Nanobody mutations at the surface of a Lactobacillus gasseri RelE/ParE family toxin

Target, a type II toxin-antitoxin system toxin: MSYLKKNCKKIIDRLDEFSAASNLSEIPSDPPPRCHPLTGNLNNKFAVDVSGNYRMIFEGYDKNDKLSIKKSEIVTIQIVAIDDYH

Starting nanobody: EVQLVESGGGLVQPGGSLRLSCAASGRTSNVLEAGWYRQAPGKGRELVAGIQVVSSSAGYADSVKGRFTISRDNAKNTLYLQMNSLRPEDTAVYYCAFSTRLQLGFRGIPADYWGQGTLVTVSS

Backbone model:
């Protein structure tokens, strides 16, 4: 939660972009925000960029509140981390 | 644990106004979204207005746009719904709700925490 309280305009911008979208497919995969699925141990999660080295990692849920990896189904998100790529 | 207590409901004539309050207590630091829902007799619960806690961006159901305003007082940990130009169809139990998740498009998605509700009756 310290990440959300910092003076991070990019975090606010990303949250506003999510609230304005009808589903996750409306969030661009091009930079910025570069919304993309993750792989490996995070293969059920997505990320968006919040700065040059930091990203917001989240899970997506469909209209039935079930975990989904299909962007067009995703209408709710749960933020799980804000971390760097290193 | 978050506890929510609504107040401000009552009986009002059509065209009148009411201001609902939702006092929140407990661990609210993880809350990303707050909102007001309503449920009329024999109907499902519907989203009326939502607000993003961090950015203060707000969204409204089409049926209340221009008449209702959601706001919050961060210092008092209180969510408000200003309801103007009230109509008989606004009669419902109004619930405040808090979520640790963020809704895209302000859909009627159940929140993590709910209040007990406050009754608003708009007489014809």
């Amino acid at each position: 939660m310290s990440y959300l309280k910092k003076n991070c305009k990019k975090i606010i911008d990303r949250l506003d972009e999510f609230s304005a979208a009808s589903n996750l497919s409306e969030i661009p995969s091009d930079p910025p925000p570069r919304c993309h699925p993750l792989t490996g141990n995070l293969n059920n999660k997505f990320a968006v960029d919040v700065s040059g080295n930091y990203r917001m990692i989240f899970e997506g849920y469909d209209k039935n509140d079930k975990l989904s990896i299909k962007k067009s189904e995703i209408v709710t998100i749960q933020i799980v981390a804000i971390d760097d790529y290193h | 644990e978050v506890q929510l207590v609504e107040s401000g409901g009552g009986l009002v004539q059509p065209g009148g106004s009411l201001r609902l309050s939702c006092a929140a207590s407990g661990r609210t630091s993880n809350v990303l979204e707050a909102g007001w829902y309503r449920q009329a007799p024999g109907k499902g619960r519907e989203l009326v207005a939502g607000i993003q806690v961090v950015s203060s961006s707000a969204g409204y159901a089409d049926s209340v746009k221009g008449r209702f305003t959601i706001s919050r007082d961060n210092a008092k940990n209180t969510l408000y719904l200003q309801m103007n130009s009230l109509r008989p169809e606004d009669t419902a139990v109004y619930y405040c709700a808090f979520s640790t998740r963020l809704q895209l498009g302000f859909r009627g998605i159940p929140a993590d925490y709910w209040g007990q509700g406050t009754l608003v009756t708009v007489s014809s």

The site spans a target helix carrying I12, L15, D16, F18 and S19, the adjoining A21–L24 segment, the V75–I79 strand and loop residue D65. The nanobody's CDR2 faces the helix, while CDR3 runs between helix and strand. Numbering is sequential along each chain. All structures and binding outcomes are computed, and none has been checked by experiment. Each mutant is compared with its parent, the best design so far.

1. S57A/L104Y is predicted to weaken binding sharply. In the parent, S57 hydrogen-bonds to target D16, and L104 sits in a largely nonpolar pocket lined by target F18, A21, L24, V75 and I77. The mutant yields no reliable pose, so poor accommodation of the tyrosine is only a possible explanation.

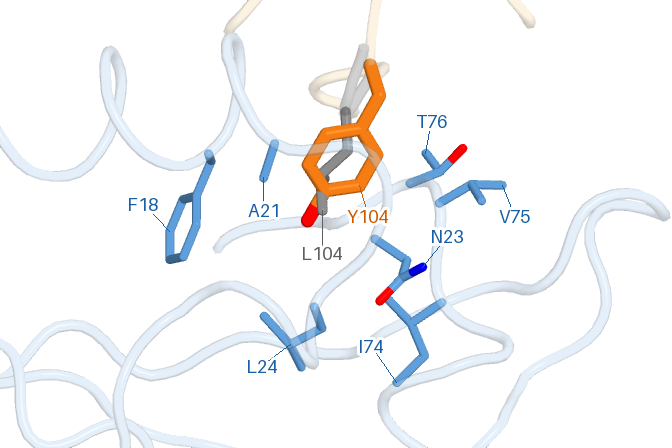
L104Y beside target F18, A21, L24 and V75, with the old side chain gray, the new one orange and target residues blue. In every panel, a dashed line is a polar contact in that particular model; the text counts only contacts that most of the models share.

2. E33Q/G108D is superior by the score and becomes the parent. Neither position holds a lasting target contact before or after. Binder Q103 gains a hydrogen bond and packing with target T76, suggesting an indirect effect that cannot be assigned to either mutation.

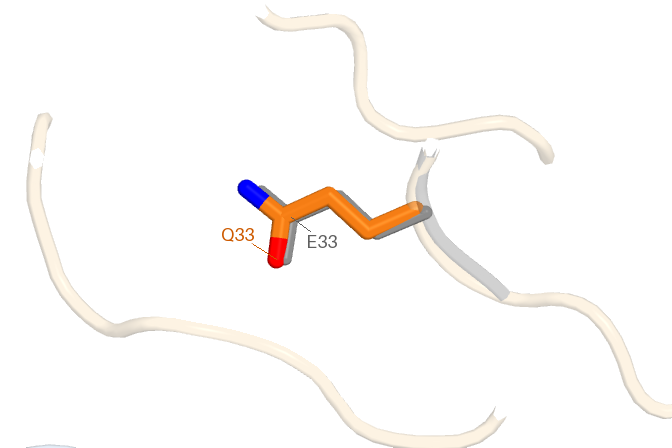
E33Q, with no target residue near enough to be drawn.

3. With S57H/L104H, computed binding falls steeply. H57 loses the bond to target D16. H104 hydrogen-bonds to the backbone of target S19 and A21 but gives up packing against F18, L24 and I77. Polar bonds appear to be a poor substitute for filling this pocket.

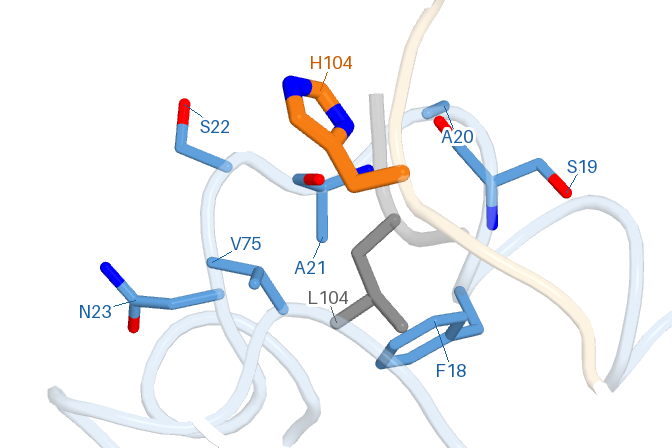
L104H with target F18, S19, A21 and V75.

4. L104G/R107N is inferior by the score. G104 keeps the backbone bond to target V75 but has no side chain to fill the pocket. N107 loses arginine's bond to the target S22 backbone and its packing on V75. Either loss could contribute.

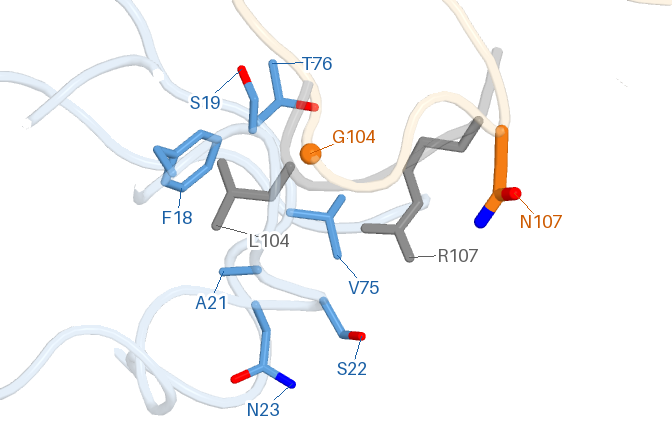
L104G/R107N near target F18, S22 and V75.

5. Q103S/L104F leaves computed binding about level, and the parent stays. S103 drops the hydrogen bond to target T76. F104 keeps leucine's contacts and also reaches target S22, I27 and I74. The pocket evidently accepts a nonpolar ring, which suggests that the hydroxyl, more than bulk, troubled tyrosine.

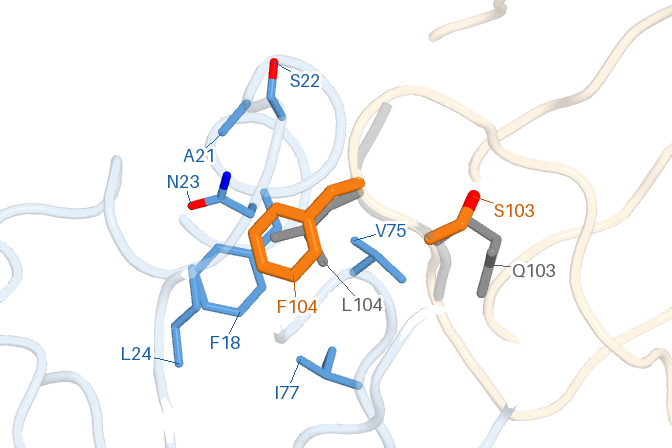
Q103S/L104F with target F18, L24, V75 and I77.

6. Computed binding goes down with N30G/G105D. N30 only grazed target M1, and G30 makes no stable contact. D105 preserves the backbone bonds to target S19 and A21 and adds packing on S22, but binder L104 loses target L24 and binder R107 loses its S22 bond. A side chain at 105 may displace its neighbors.

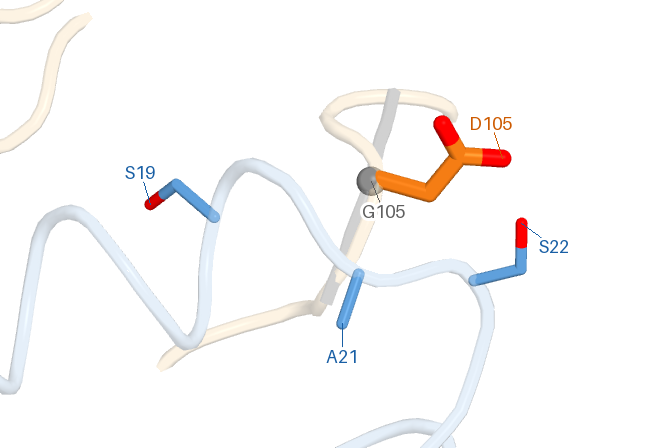
G105D beside target S19, A21 and S22.

7. Q52N/V54S is predicted to strengthen binding, and both mutations are carried forward. Q52 packed against target L15, whereas the shorter N52 hydrogen-bonds to D16 and S19. Position 54 moves from target L4 and L15 to I12, and binder L102 and F106 gain packing on target S19. Small polar residues plausibly suit this polar stretch of the helix.

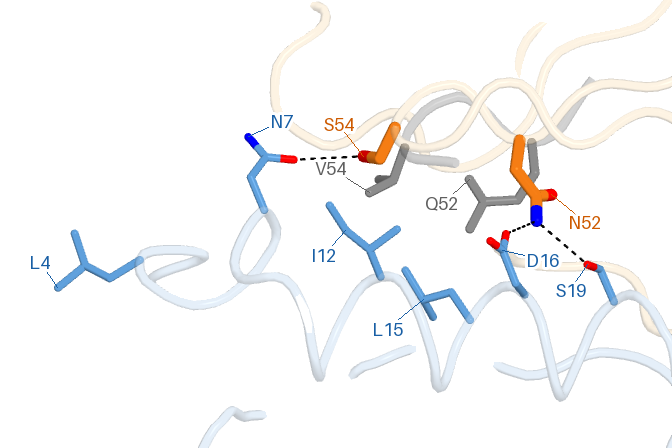
Q52N/V54S facing target I12, L15, D16 and S19.

8. S55G/R101H lowers computed binding. G55 cannot make serine's hydrogen bond to target D16, and binder S57 loses its own, although S56 gains one. H101 packs against target Y61, T76 and Q78, but this shorter, mostly neutral side chain loses arginine's salt bridge to D65. Both losses are plausible causes.

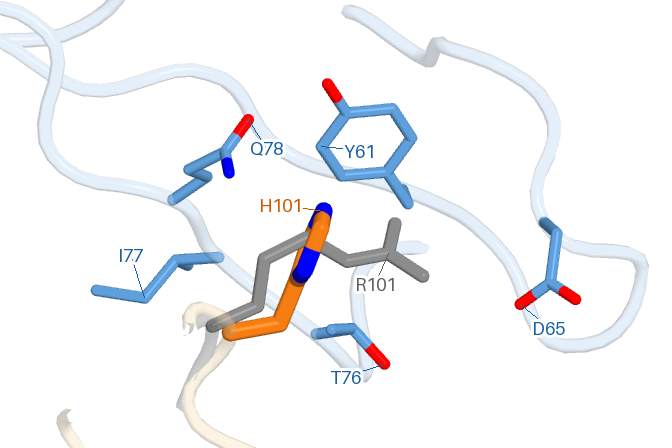
R101H with target Y61, D65, T76 and Q78.

9. S55T/R101D is far inferior by the score. T55 packs against target I12 and D16 without serine's hydrogen bond, and binder N52 also lets go of D16. D101 bonds to target Q78 but replaces the positive partner of D65 with a negative charge. Polar pairing with both target aspartates suffers, which probably explains the drop.

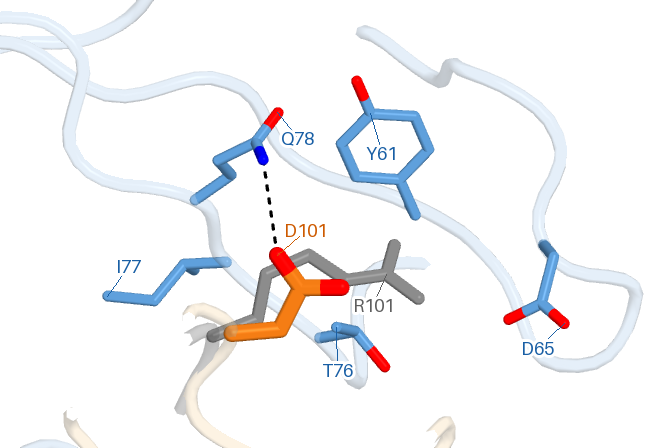
R101D with target D65, T76 and Q78.

10. L102F/F106N is predicted to weaken binding. F102 retains leucine's contacts with target L15, F18, S19 and I77, while N106 only brushes S19, which phenylalanine covered. Binder S57 also loses target D16. Reduced packing at 106 may matter, though a poorer fit at 102 cannot be excluded.

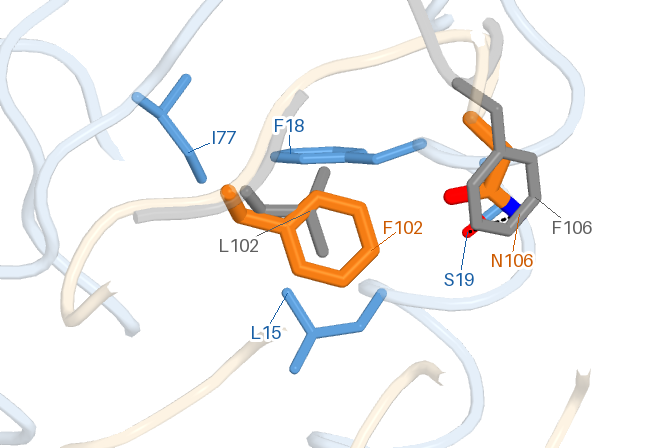
L102F/F106N near target L15, F18, S19 and I77.

11. N30D/L102I makes little difference to computed binding and is not kept. Position 30 trades packing on target Y3 for a glancing contact with M1. I102 loses target S19 but retains L15, F18 and the backbone bond to I77, so another aliphatic residue seems acceptable here.

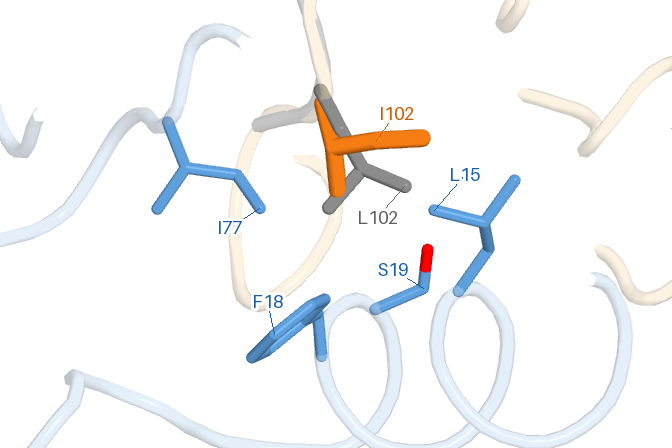
L102I with target L15, F18, S19 and I77.

12. Computed binding goes far down with S29A/S55D. A29 loses a backbone bond to target K6. D55 puts a carboxylate next to target D16, where serine made a hydrogen bond, and binder N52 and S57 lose their D16 bonds too. Charge repulsion is the likeliest reason.

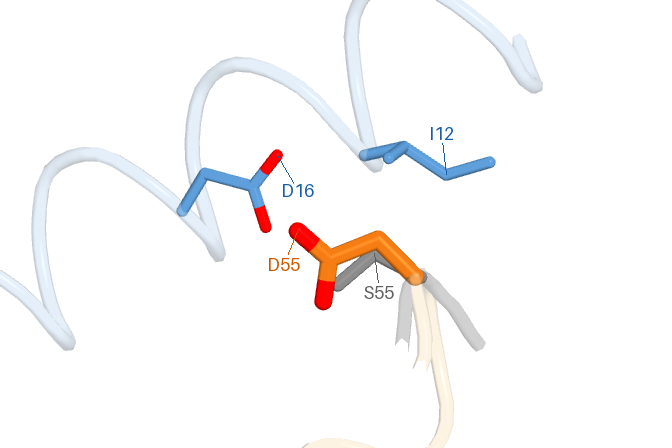
S55D beside target I12 and D16.

13. V53S/Q103S is superior by the score and becomes the parent. Position 53 has no persistent target contact in either form. S103 gives up glutamine's hydrogen bonds to target V75 and T76, while binder S57 switches from target D16 to S19. These contacts do not explain the gain.

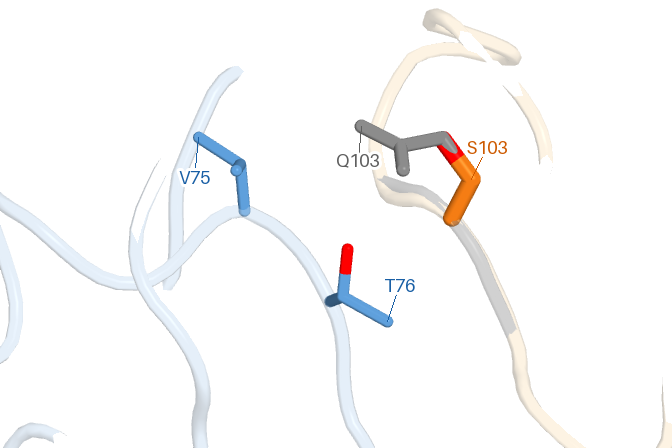
Q103S next to target V75 and T76.

14. L102I/L104I is predicted to weaken binding greatly. Both backbone bonds to the target strand survive, but I102 loses F18 and S19, and I104 exchanges L24 and T76 for S22 and I74. Since L102I was tolerated in mutant 11, branching close to the backbone at 104, or at both positions together, probably spoils the fit.

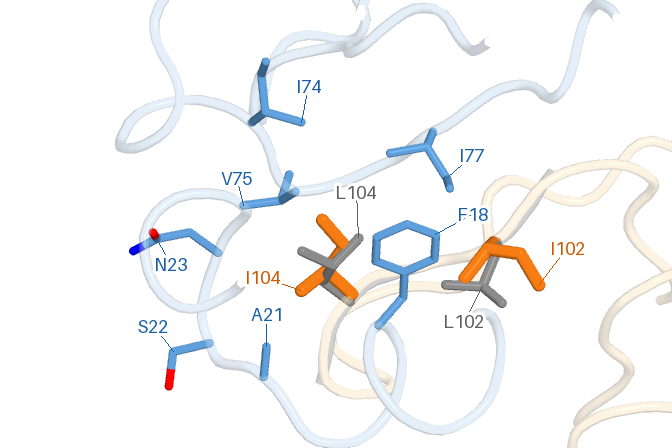
L102I/L104I with target F18, I74, V75 and I77.

15. S56D/S57A is about even by the score, so the parent remains. Position 56 makes no sustained target contact either way, and A57 loses the hydrogen bond to target S19. That bond appears dispensable, which also points toward L104Y as the main problem in mutant 1.

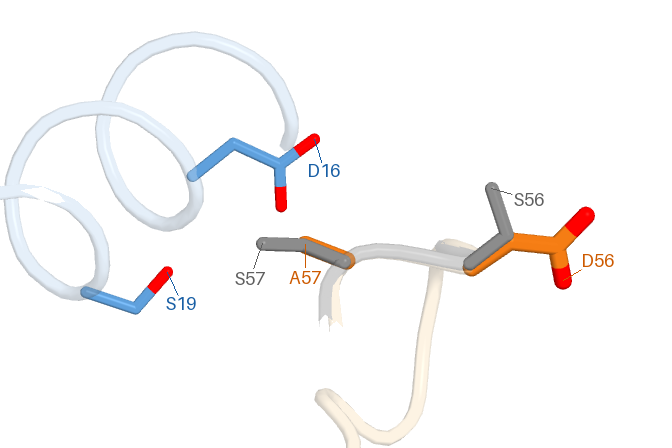
S56D/S57A near target D16 and S19.

16. With G105V/F106Y, computed binding drops sharply. V105 touches target S22 but loses glycine's backbone bonds to S19 and A21. Y106 no longer rests on S19, and the salt bridge from binder R101 to target D65 disappears. Valine may distort this part of CDR3, although its effect is not separated from tyrosine's.

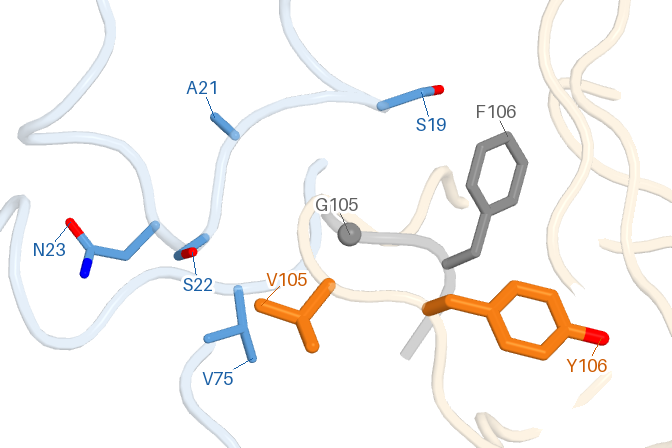
G105V/F106Y beside target S19, A21 and S22.

The best design is mutant 13, which carries E33Q/Q52N/V53S/V54S/Q103S/G108D. Its interface is confidently modelled, and its predicted binding is far above that of the starting nanobody.

Final nanobody: EVQLVESGGGLVQPGGSLRLSCAASGRTSNVLQAGWYRQAPGKGRELVAGINSSSSSAGYADSVKGRFTISRDNAKNTLYLQMNSLRPEDTAVYYCAFSTRLSLGFRDIPADYWGQGTLVTVSS

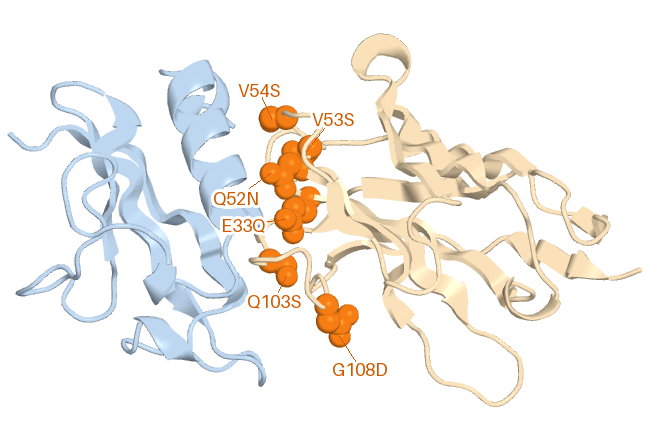
The final complex, with the target pale blue, the binder pale orange and side chains that differ from the start as orange spheres.

The predictions favor a nonpolar CDR3 core with backbone bonds to the target strand: leucine at 102 against target L15, F18 and I77, and leucine or phenylalanine at 104 in the pocket formed by target F18, A21, L24 and V75. Around this core, they favor R101 paired with target D65, G105 bonded to the backbone of target S19 and A21, and F106 over S19. In CDR2, small neutral polar side chains suit the target helix, particularly N52 and S55 at D16, while the S57 hydroxyl appears optional.

Because the mutations were made in pairs, individual effects remain inferences. The predictions argue against acidic residues at 55 or 101, which face the target's aspartates, against tyrosine, histidine, glycine or isoleucine at 104, and against adding a side chain at 105.